The target was Sigma-70 region 2 from Sinomicrobium.

Target sequence: MYNPMQRHILNRKLYQLFKAEQLEGFHDALKLLAQKIDWYVTAHSTDEEETTRIIQEIFIRLWMNRQHLEYDTFENTIHAVTYKVTLQFFENPEDALR

Starting antibody Fv, numbered sequentially along each chain: VH: EVQLVQSGGDLVQPGGSLRLSCAVSGFTFSGSDMTWVRQAPGRGLEWVSLISFEGYTGYADSVKGRFTISRDNSKNTLYLQMNSLRVEDTAVYYCARIFLGDDDDDDSDYWGQGTLVTVSS VL: DIQMTQSPSALSASVGDRVTITCQASQDVIFFLNWYQQKPGKAPKLLIYDASTLATGVPSRFSGGGSGTDFTFTISSLQPEDIATYYCHQYWNEPWTFGQGTKVELK

The two are predicted to dock like this:
Amino acid sequence: MYNPMQRHILNRKLYQLFKAEQLEGFHDALKLLAQKIDWYVTAHSTDEEETTRIIQEIFIRLWMNRQHLEYDTFENTIHAVTYKVTLQFFENPEDALR
Amino acid sequence: EVQLVQSGGDLVQPGGSLRLSCAVSGFTFSGSDMTWVRQAPGRGLEWVSLISFEGYTGYADSVKGRFTISRDNSKNTLYLQMNSLRVEDTAVYYCARIFLGDDDDDDSDYWGQGTLVTVSS
Amino acid sequence: DIQMTQSPSALSASVGDRVTITCQASQDVIFFLNWYQQKPGKAPKLLIYDASTLATGVPSRFSGGGSGTDFTFTISSLQPEDIATYYCHQYWNEPWTFGQGTKVELK
Repeated sequence: MYNPMQRHILNRKLYQLFKAEQLEGFHDALKLLAQKIDWYVTAHSTDEEETTRIIQEIFIRLWMNRQHLEYDTFENTIHAVTYKVTLQFFENPEDALR
Repeated sequence: EVQLVQSGGDLVQPGGSLRLSCAVSGFTFSGSDMTWVRQAPGRGLEWVSLISFEGYTGYADSVKGRFTISRDNSKNTLYLQMNSLRVEDTAVYYCARIFLGDDDDDDSDYWGQGTLVTVSS
Repeated sequence: DIQMTQSPSALSASVGDRVTITCQASQDVIFFLNWYQQKPGKAPKLLIYDASTLATGVPSRFSGGGSGTDFTFTISSLQPEDIATYYCHQYWNEPWTFGQGTKVELK
């Protein structure tokens, strides 16, 4: 999907936004997260409201646990959370959206 | 404190070859992404190439297949090997560490002084 | 390739004037856009990175805005030392590309 330099840029910027003390740039962070995971989420749903809610839930889980994020594992953590939230959403939609 | 000292510029004929060098000091070269940017006389800036600290390389379409970017971390030196030179390659060539938003403490670009490459019959 | 189109190509303004330069990308570059100042015989100098963030040590009269494909650069009150050529530069997608430049002169 991205060349290696684009991947580096996304990872560096997104990590910096999550490690900020305040949630400034929420829209930028959400936009960058979407760039990274939209392909996976939209493979499971074509409904824009549904995909937006899934991406927001992924963001919230990463943000609430941001103190545990480390740069060298950050991309793997994003992918793991993306997988878990997407599966939960389609196996049990009401639970995934809470 | 930070220095990017360039060398290797010359006058060459079309079809010739030239190697540009950029010696770096004052920041951690081995952990830095490096670029070449050129500017033809009286013209705008044109990106030429990049090399990431991991060794990924990228090139502008106009130089792909003819130019090779490389680095020697033991010598803190960036290189640009230019082959099959054309008149349109005539430019001042800058080496640079372009800021990519990955360090809150140092949001500066670092640029060499530029070196002129002239390709003329 | 992402083409960056600056407007205008040149302008003349008086000291104290507000100067606005626009940059349009042919494709979405998110906010990965920098603004550079270049004076004759010198390397470019970074002023604004990531569309709107002022680089350290750059005077506050310089500002940037926009996202996606449409970006602006503003000098709120032109000073004599601001006479230069200004470039936008996207670093989202290879090949990285610069705008054609905007030459700012005194009236």

All structures and binding effects here, however plausible, were computed rather than measured.

## Trial 1

Of the starting design and the VH p.Phe53Tyr + VL p.Phe32Ile variant, the better predicted binder was the variant, which became the current lead. VH Phe53 had only grazed target Arg12, whereas the tyrosine rested against target His8. The smaller VL Ile32 kept target Ile9 and Lys13 but lost Leu32. VH Leu100 also reached target Met5, and VL Glu94 hydrogen-bonded to target Asn3. Either mutation could have supplied the gain.

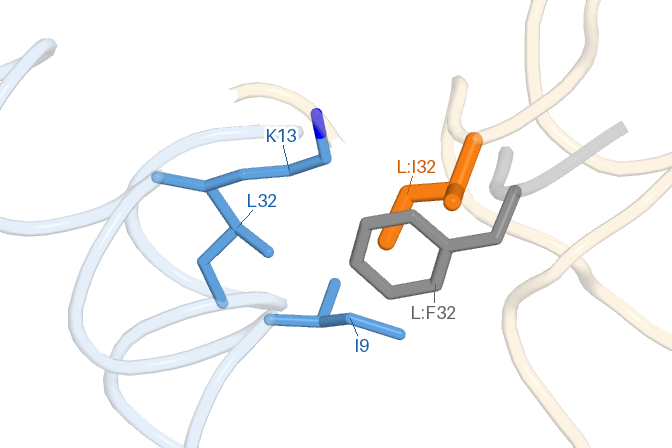
VL p.Phe32Ile, with the old side chain in gray, the new in orange, and target Ile9, Lys13 and Leu32 in blue. In every panel, a dashed line is a polar contact in that particular model; only those that persist from model to model count as bonds in the text.

## Trial 2

The VH p.Leu100Arg + VL p.Ile30Arg mutant was expected to bind far less avidly than the current lead. VH Leu100 had touched target Met5, and VL Ile30 target Lys31, Leu32 and Gln35. The variant could not be placed reliably. Adding positive charges at a site already rich in them may have been unfavorable.

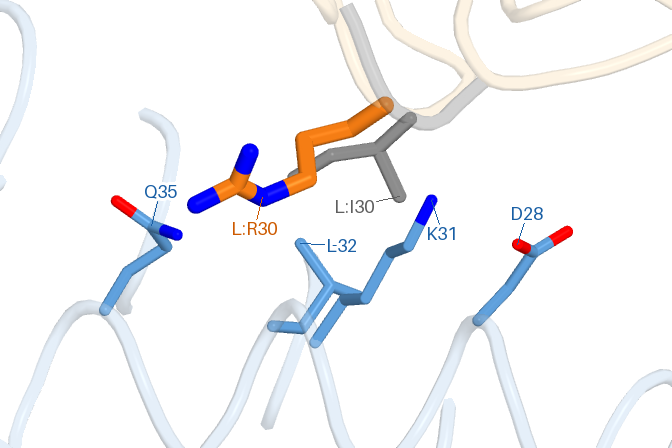
VL p.Ile30Arg, overlaid on the earlier pose, with target Asp28, Lys31, Leu32 and Gln35.

## Trial 3

After VH p.Asp103Glu + VL p.Trp92Asn, the modelled binder held on about as tightly as the current lead, which was retained. VH residue 103 stayed peripheral. VL Asn92 kept the backbone hydrogen bond to target Gln6 and traded tryptophan's packing on target Gln6, Leu10 and Gln35 for a possibly compensating hydrogen bond to Gln35. VL Asn93 lost its bond to target Gln6.

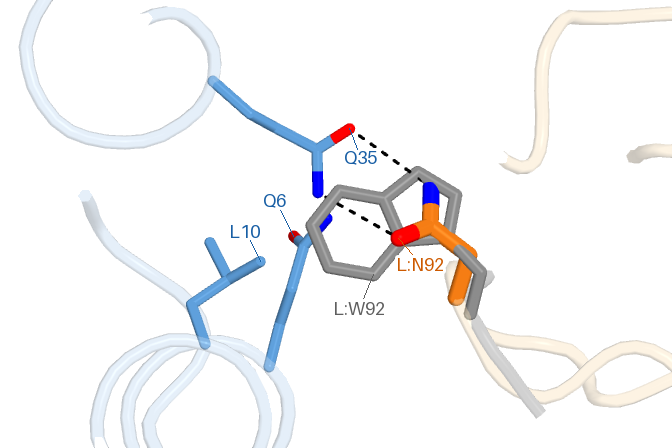
VL p.Trp92Asn with target Gln6, Leu10 and Gln35.

## Trial 4

Between the current lead and the VH p.Asp33His + VL p.Trp92His variant, the better predicted binder was the variant, and both mutations were carried forward. VH His33 kept target Met5 and added His8, perhaps because a ring offers more packing surface than a carboxylate. VL His92 gave up target Gln6 and Leu10 but packed against and hydrogen-bonded to Gln35. Elsewhere, VL Phe31 and VL Asp50 gained packing on target Lys13.

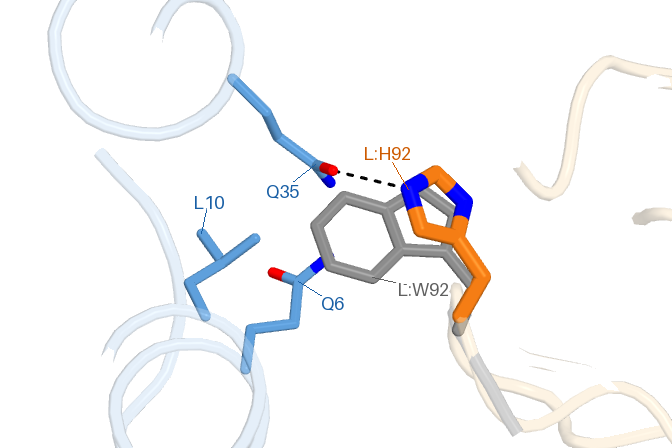
VL p.Trp92His with target Gln6, Leu10 and Gln35.

## Trial 5

The VH p.Glu54Gly + VH p.Gly101Asp mutant was predicted to bind less avidly than the current lead. Removing the VH Glu54 side chain erased its hydrogen bond and packing with target His8, which VH Tyr53 also released. VH Asp101 preserved glycine's backbone bond to target Gln16, but VH Leu100 lost target Met5 and Lys13. Either set of losses could have been responsible.

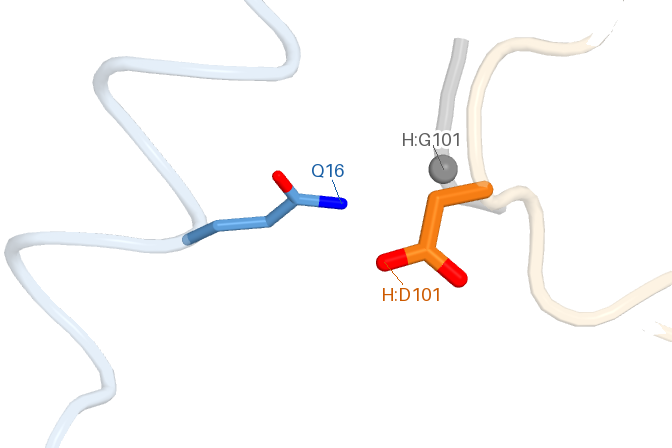
VH p.Gly101Asp with target Gln16.

## Trial 6

After VH p.Gly101Thr + VL p.Asp28Phe, the binder's computed hold was far looser than the current lead's. No trustworthy pose emerged. Phenylalanine could not supply VL Asp28's salt bridge to target Lys31, and branched threonine may have strained the loop where VH Gly101 had bonded to target Gln16.

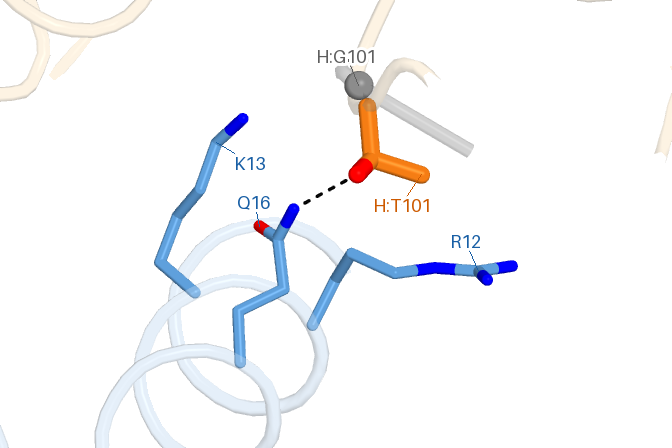
VH p.Gly101Thr with target Arg12, Lys13 and Gln16.

## Trial 7

Of the current lead and the VH p.Leu100Asn + VL p.Asp28Glu variant, the better predicted binder was the lead, by far. VH Leu100 had nestled against target Met5, His8 and Ile9, a largely nonpolar patch probably ill suited to asparagine. VL Glu28 kept the charge that had paired with target Lys31, on a longer side chain. The variant's placement was too uncertain to settle the cause.

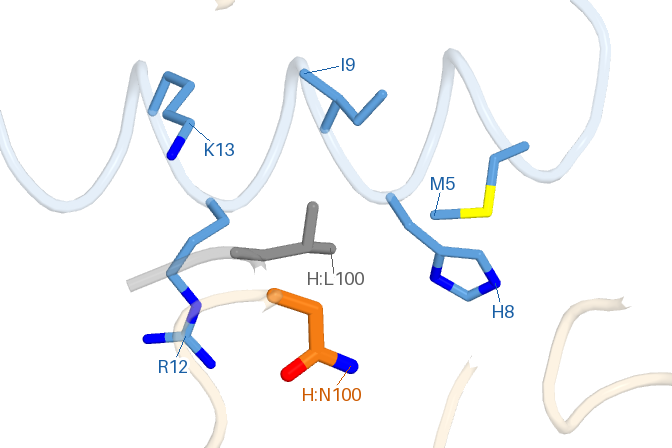
VH p.Leu100Asn, overlaid on the earlier pose, with target Met5, His8, Ile9, Arg12 and Lys13.

## Trial 8

The VH p.Ile98Met + VH p.Asp103Asn + VL p.Asp28Tyr mutant was expected to bind much less avidly than the current lead. VH Met98 lost isoleucine's contact with target Met5, and VH residue 103 had no stable contact in either form. VL Tyr28 touched target Lys31 and hydrogen-bonded to target Asp28, but forfeited the salt bridge. A new bridge from VH Asp104 to target Arg12 apparently did not make up for the losses.

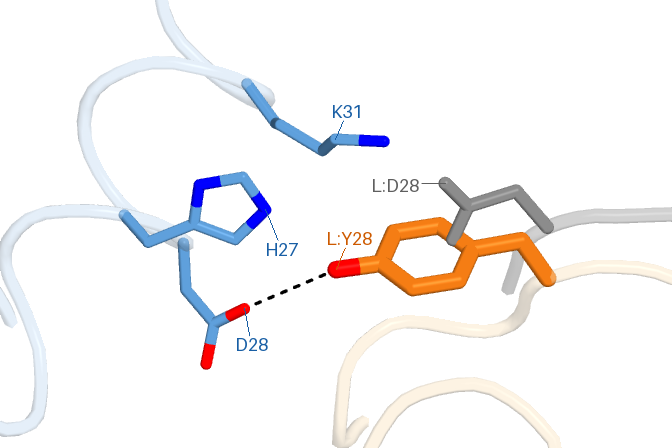
VL p.Asp28Tyr with target His27, Asp28 and Lys31.

## Trial 9

After VH p.Tyr53Met + VL p.Asp50Glu, the binder was predicted to hold on far more loosely than the current lead. VH Tyr53 had leaned on target His8, and VL Asp50 had formed a salt bridge with target Lys13. Losing the ring or lengthening the acid may have spoiled the fit, though there was no dependable pose to check.

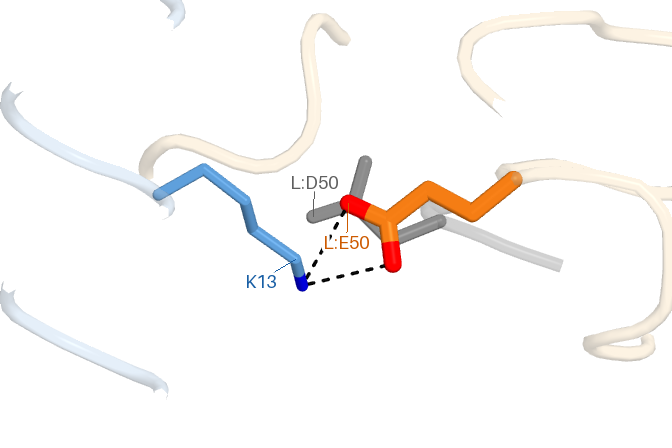
VL p.Asp50Glu with target Lys13.

## Trial 10

Between the current lead and the VH p.Glu54Gln + VH p.Tyr56Asn variant, the prediction strongly favored the lead. VH Tyr56 had covered target Asn3, Pro4 and Met5 and hydrogen-bonded to Asn3, while the smaller asparagine reached only Pro4. Target His8 lost contact with VH residues 33, 53 and 54, suggesting that this whole edge of the interface had loosened.

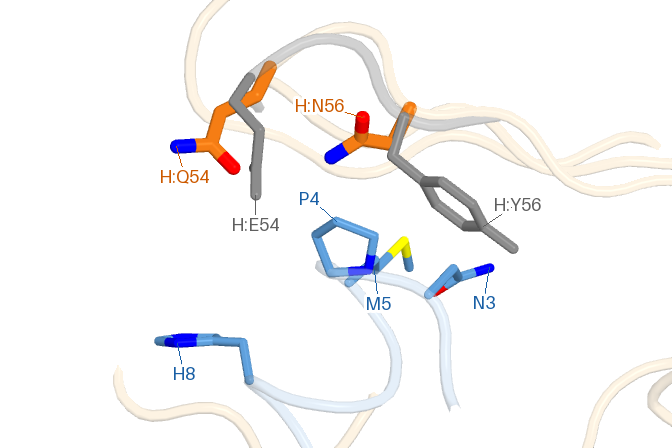
VH p.Glu54Gln + VH p.Tyr56Asn with target Asn3, Pro4, Met5 and His8.

## Trial 11

The VH p.Gly101Asp + VL p.His92Trp mutant was expected to bind much like the current lead, which stayed. VH Asp101 kept the backbone bond to target Gln16 and added packing there. VL Trp92 exchanged the hydrogen bond to target Gln35 for a backbone bond to target Gln6 and packing on Ile9 and Leu10. VL Phe31 lost target Lys13, so gains and losses may have cancelled.

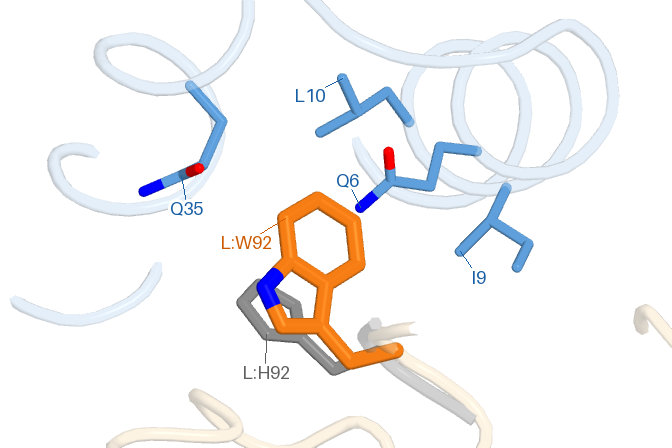
VL p.His92Trp with target Gln6, Ile9, Leu10 and Gln35.

## Trial 12

After VH p.Leu50Ile + VH p.Tyr56Val, the modelled binder held on far more loosely than the current lead. VH Ile50 still touched target Met5. VH Val56 kept target Pro4 and Met5 but lost Asn3, while VH His33 and VH Glu54 let go of target His8. Together with trial 10, this suggested that tyrosine's reach and hydroxyl helped seat the loop.

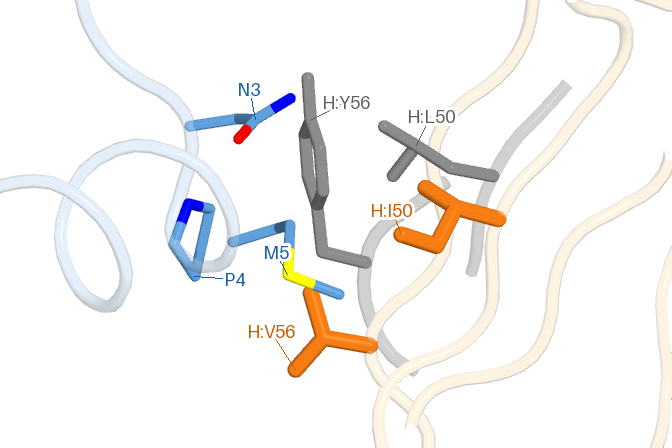
VH p.Leu50Ile + VH p.Tyr56Val with target Asn3, Pro4 and Met5.

## Trial 13

Of the current lead and the VH p.Leu50Trp + VL p.Glu94Ser variant, the better computed binder was the lead. VH Trp50 still met target Met5, but both VL residue 94 and VH Tyr56 lost their hydrogen bonds to target Asn3. Serine was probably too short, and the bulky tryptophan may have displaced its neighbors.

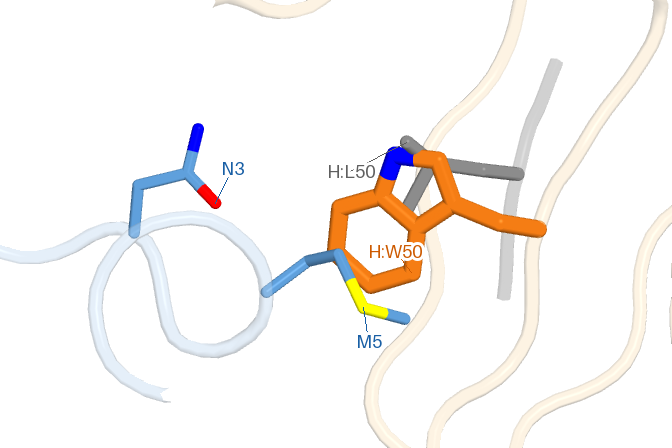
VH p.Leu50Trp with target Asn3 and Met5.

## Trial 14

The VH p.Leu50Ile + VH p.Leu100Phe mutant was predicted to bind far less avidly than the current lead. Both positions retained target Met5, and VH Phe100 kept target Ile9 and Lys13 but lost His8. New contacts formed elsewhere, including with target Arg12, so the contacts did not explain so large a drop.

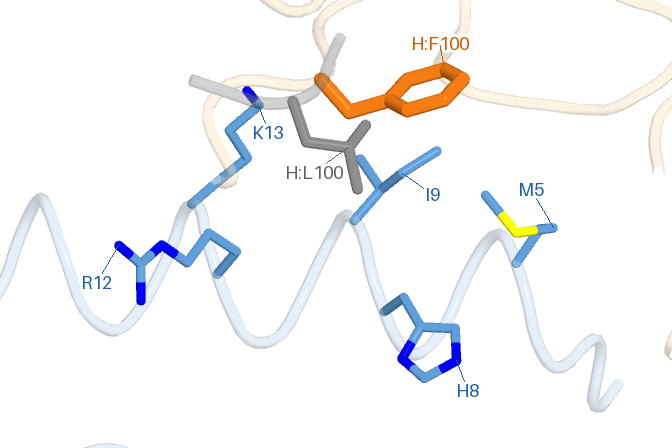
VH p.Leu100Phe with target Met5, His8, Ile9, Arg12 and Lys13.

## Trial 15

After VH p.Ser52Thr + VH p.Asp102Pro + VL p.His92Trp, the binder was predicted to hold on more tightly than the current lead, and replaced it. VH Ser52 had only brushed target Met5, whereas threonine, with its extra methyl, packed against Met5 and His8. VH Pro102 gave up the salt bridge to target Arg12, but VH Asp103 took it over. VL Trp92 regained target Gln6, Ile9 and Leu10, as it had without net benefit in trial 11. No mutation could be credited alone.

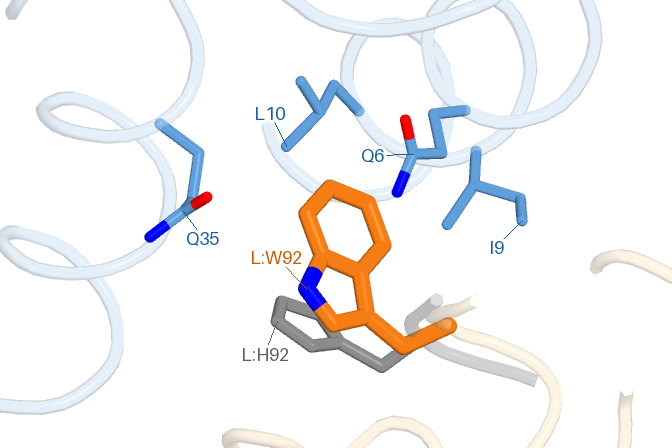
VL p.His92Trp with target Gln6, Ile9, Leu10 and Gln35.

## Final design

The trial 15 variant was the best overall, with far better predicted binding than the start and a confidently modelled interface. It carried VH p.Asp33His + VH p.Ser52Thr + VH p.Phe53Tyr + VH p.Asp102Pro + VL p.Phe32Ile.

Final sequence: VH: EVQLVQSGGDLVQPGGSLRLSCAVSGFTFSGSHMTWVRQAPGRGLEWVSLITYEGYTGYADSVKGRFTISRDNSKNTLYLQMNSLRVEDTAVYYCARIFLGPDDDDDSDYWGQGTLVTVSS VL: DIQMTQSPSALSASVGDRVTITCQASQDVIFILNWYQQKPGKAPKLLIYDASTLATGVPSRFSGGGSGTDFTFTISSLQPEDIATYYCHQYWNEPWTFGQGTKVELK

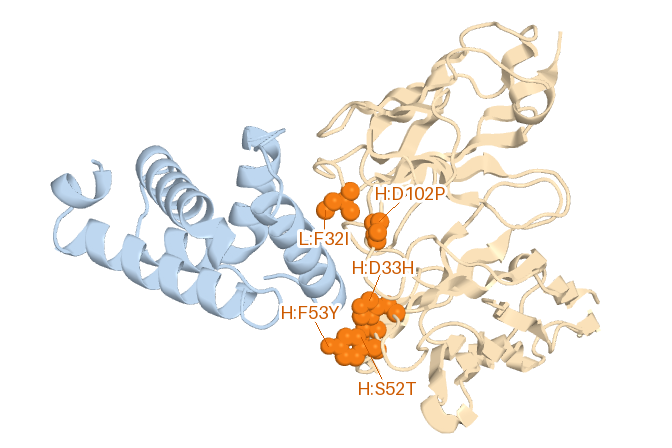
The final complex, with the target pale blue, the binder pale orange and side chains that differ from the start as orange spheres.

Because mutations always came in groups, preferences at single positions remained inferences. The predictions favored close packing around target Met5 and His8, from aliphatic VH Leu50, Ile98 and Leu100, small VH Thr52, and the rings of VH His33, Tyr53 and Tyr56. Hydrogen bonds bordered this patch, from VH Glu54 to target His8 and from VH Tyr56 and VL Glu94 to target Asn3.

They also favored aspartates facing the target's positive charges: VL Asp28 at Lys31, VL Asp50 at Lys13, and VH Asp102 or Asp103 at Arg12. Nonpolar VL residues 30 to 32 covered target Ile9 and Leu32, while VL position 92 appeared to accept tryptophan, histidine or asparagine. The predictions disfavored combinations that put arginine at nonpolar contacts, shrank VH Tyr56, or replaced VH Leu50, Glu54 or Leu100 or VL Asp28 or Asp50, even with similar residues.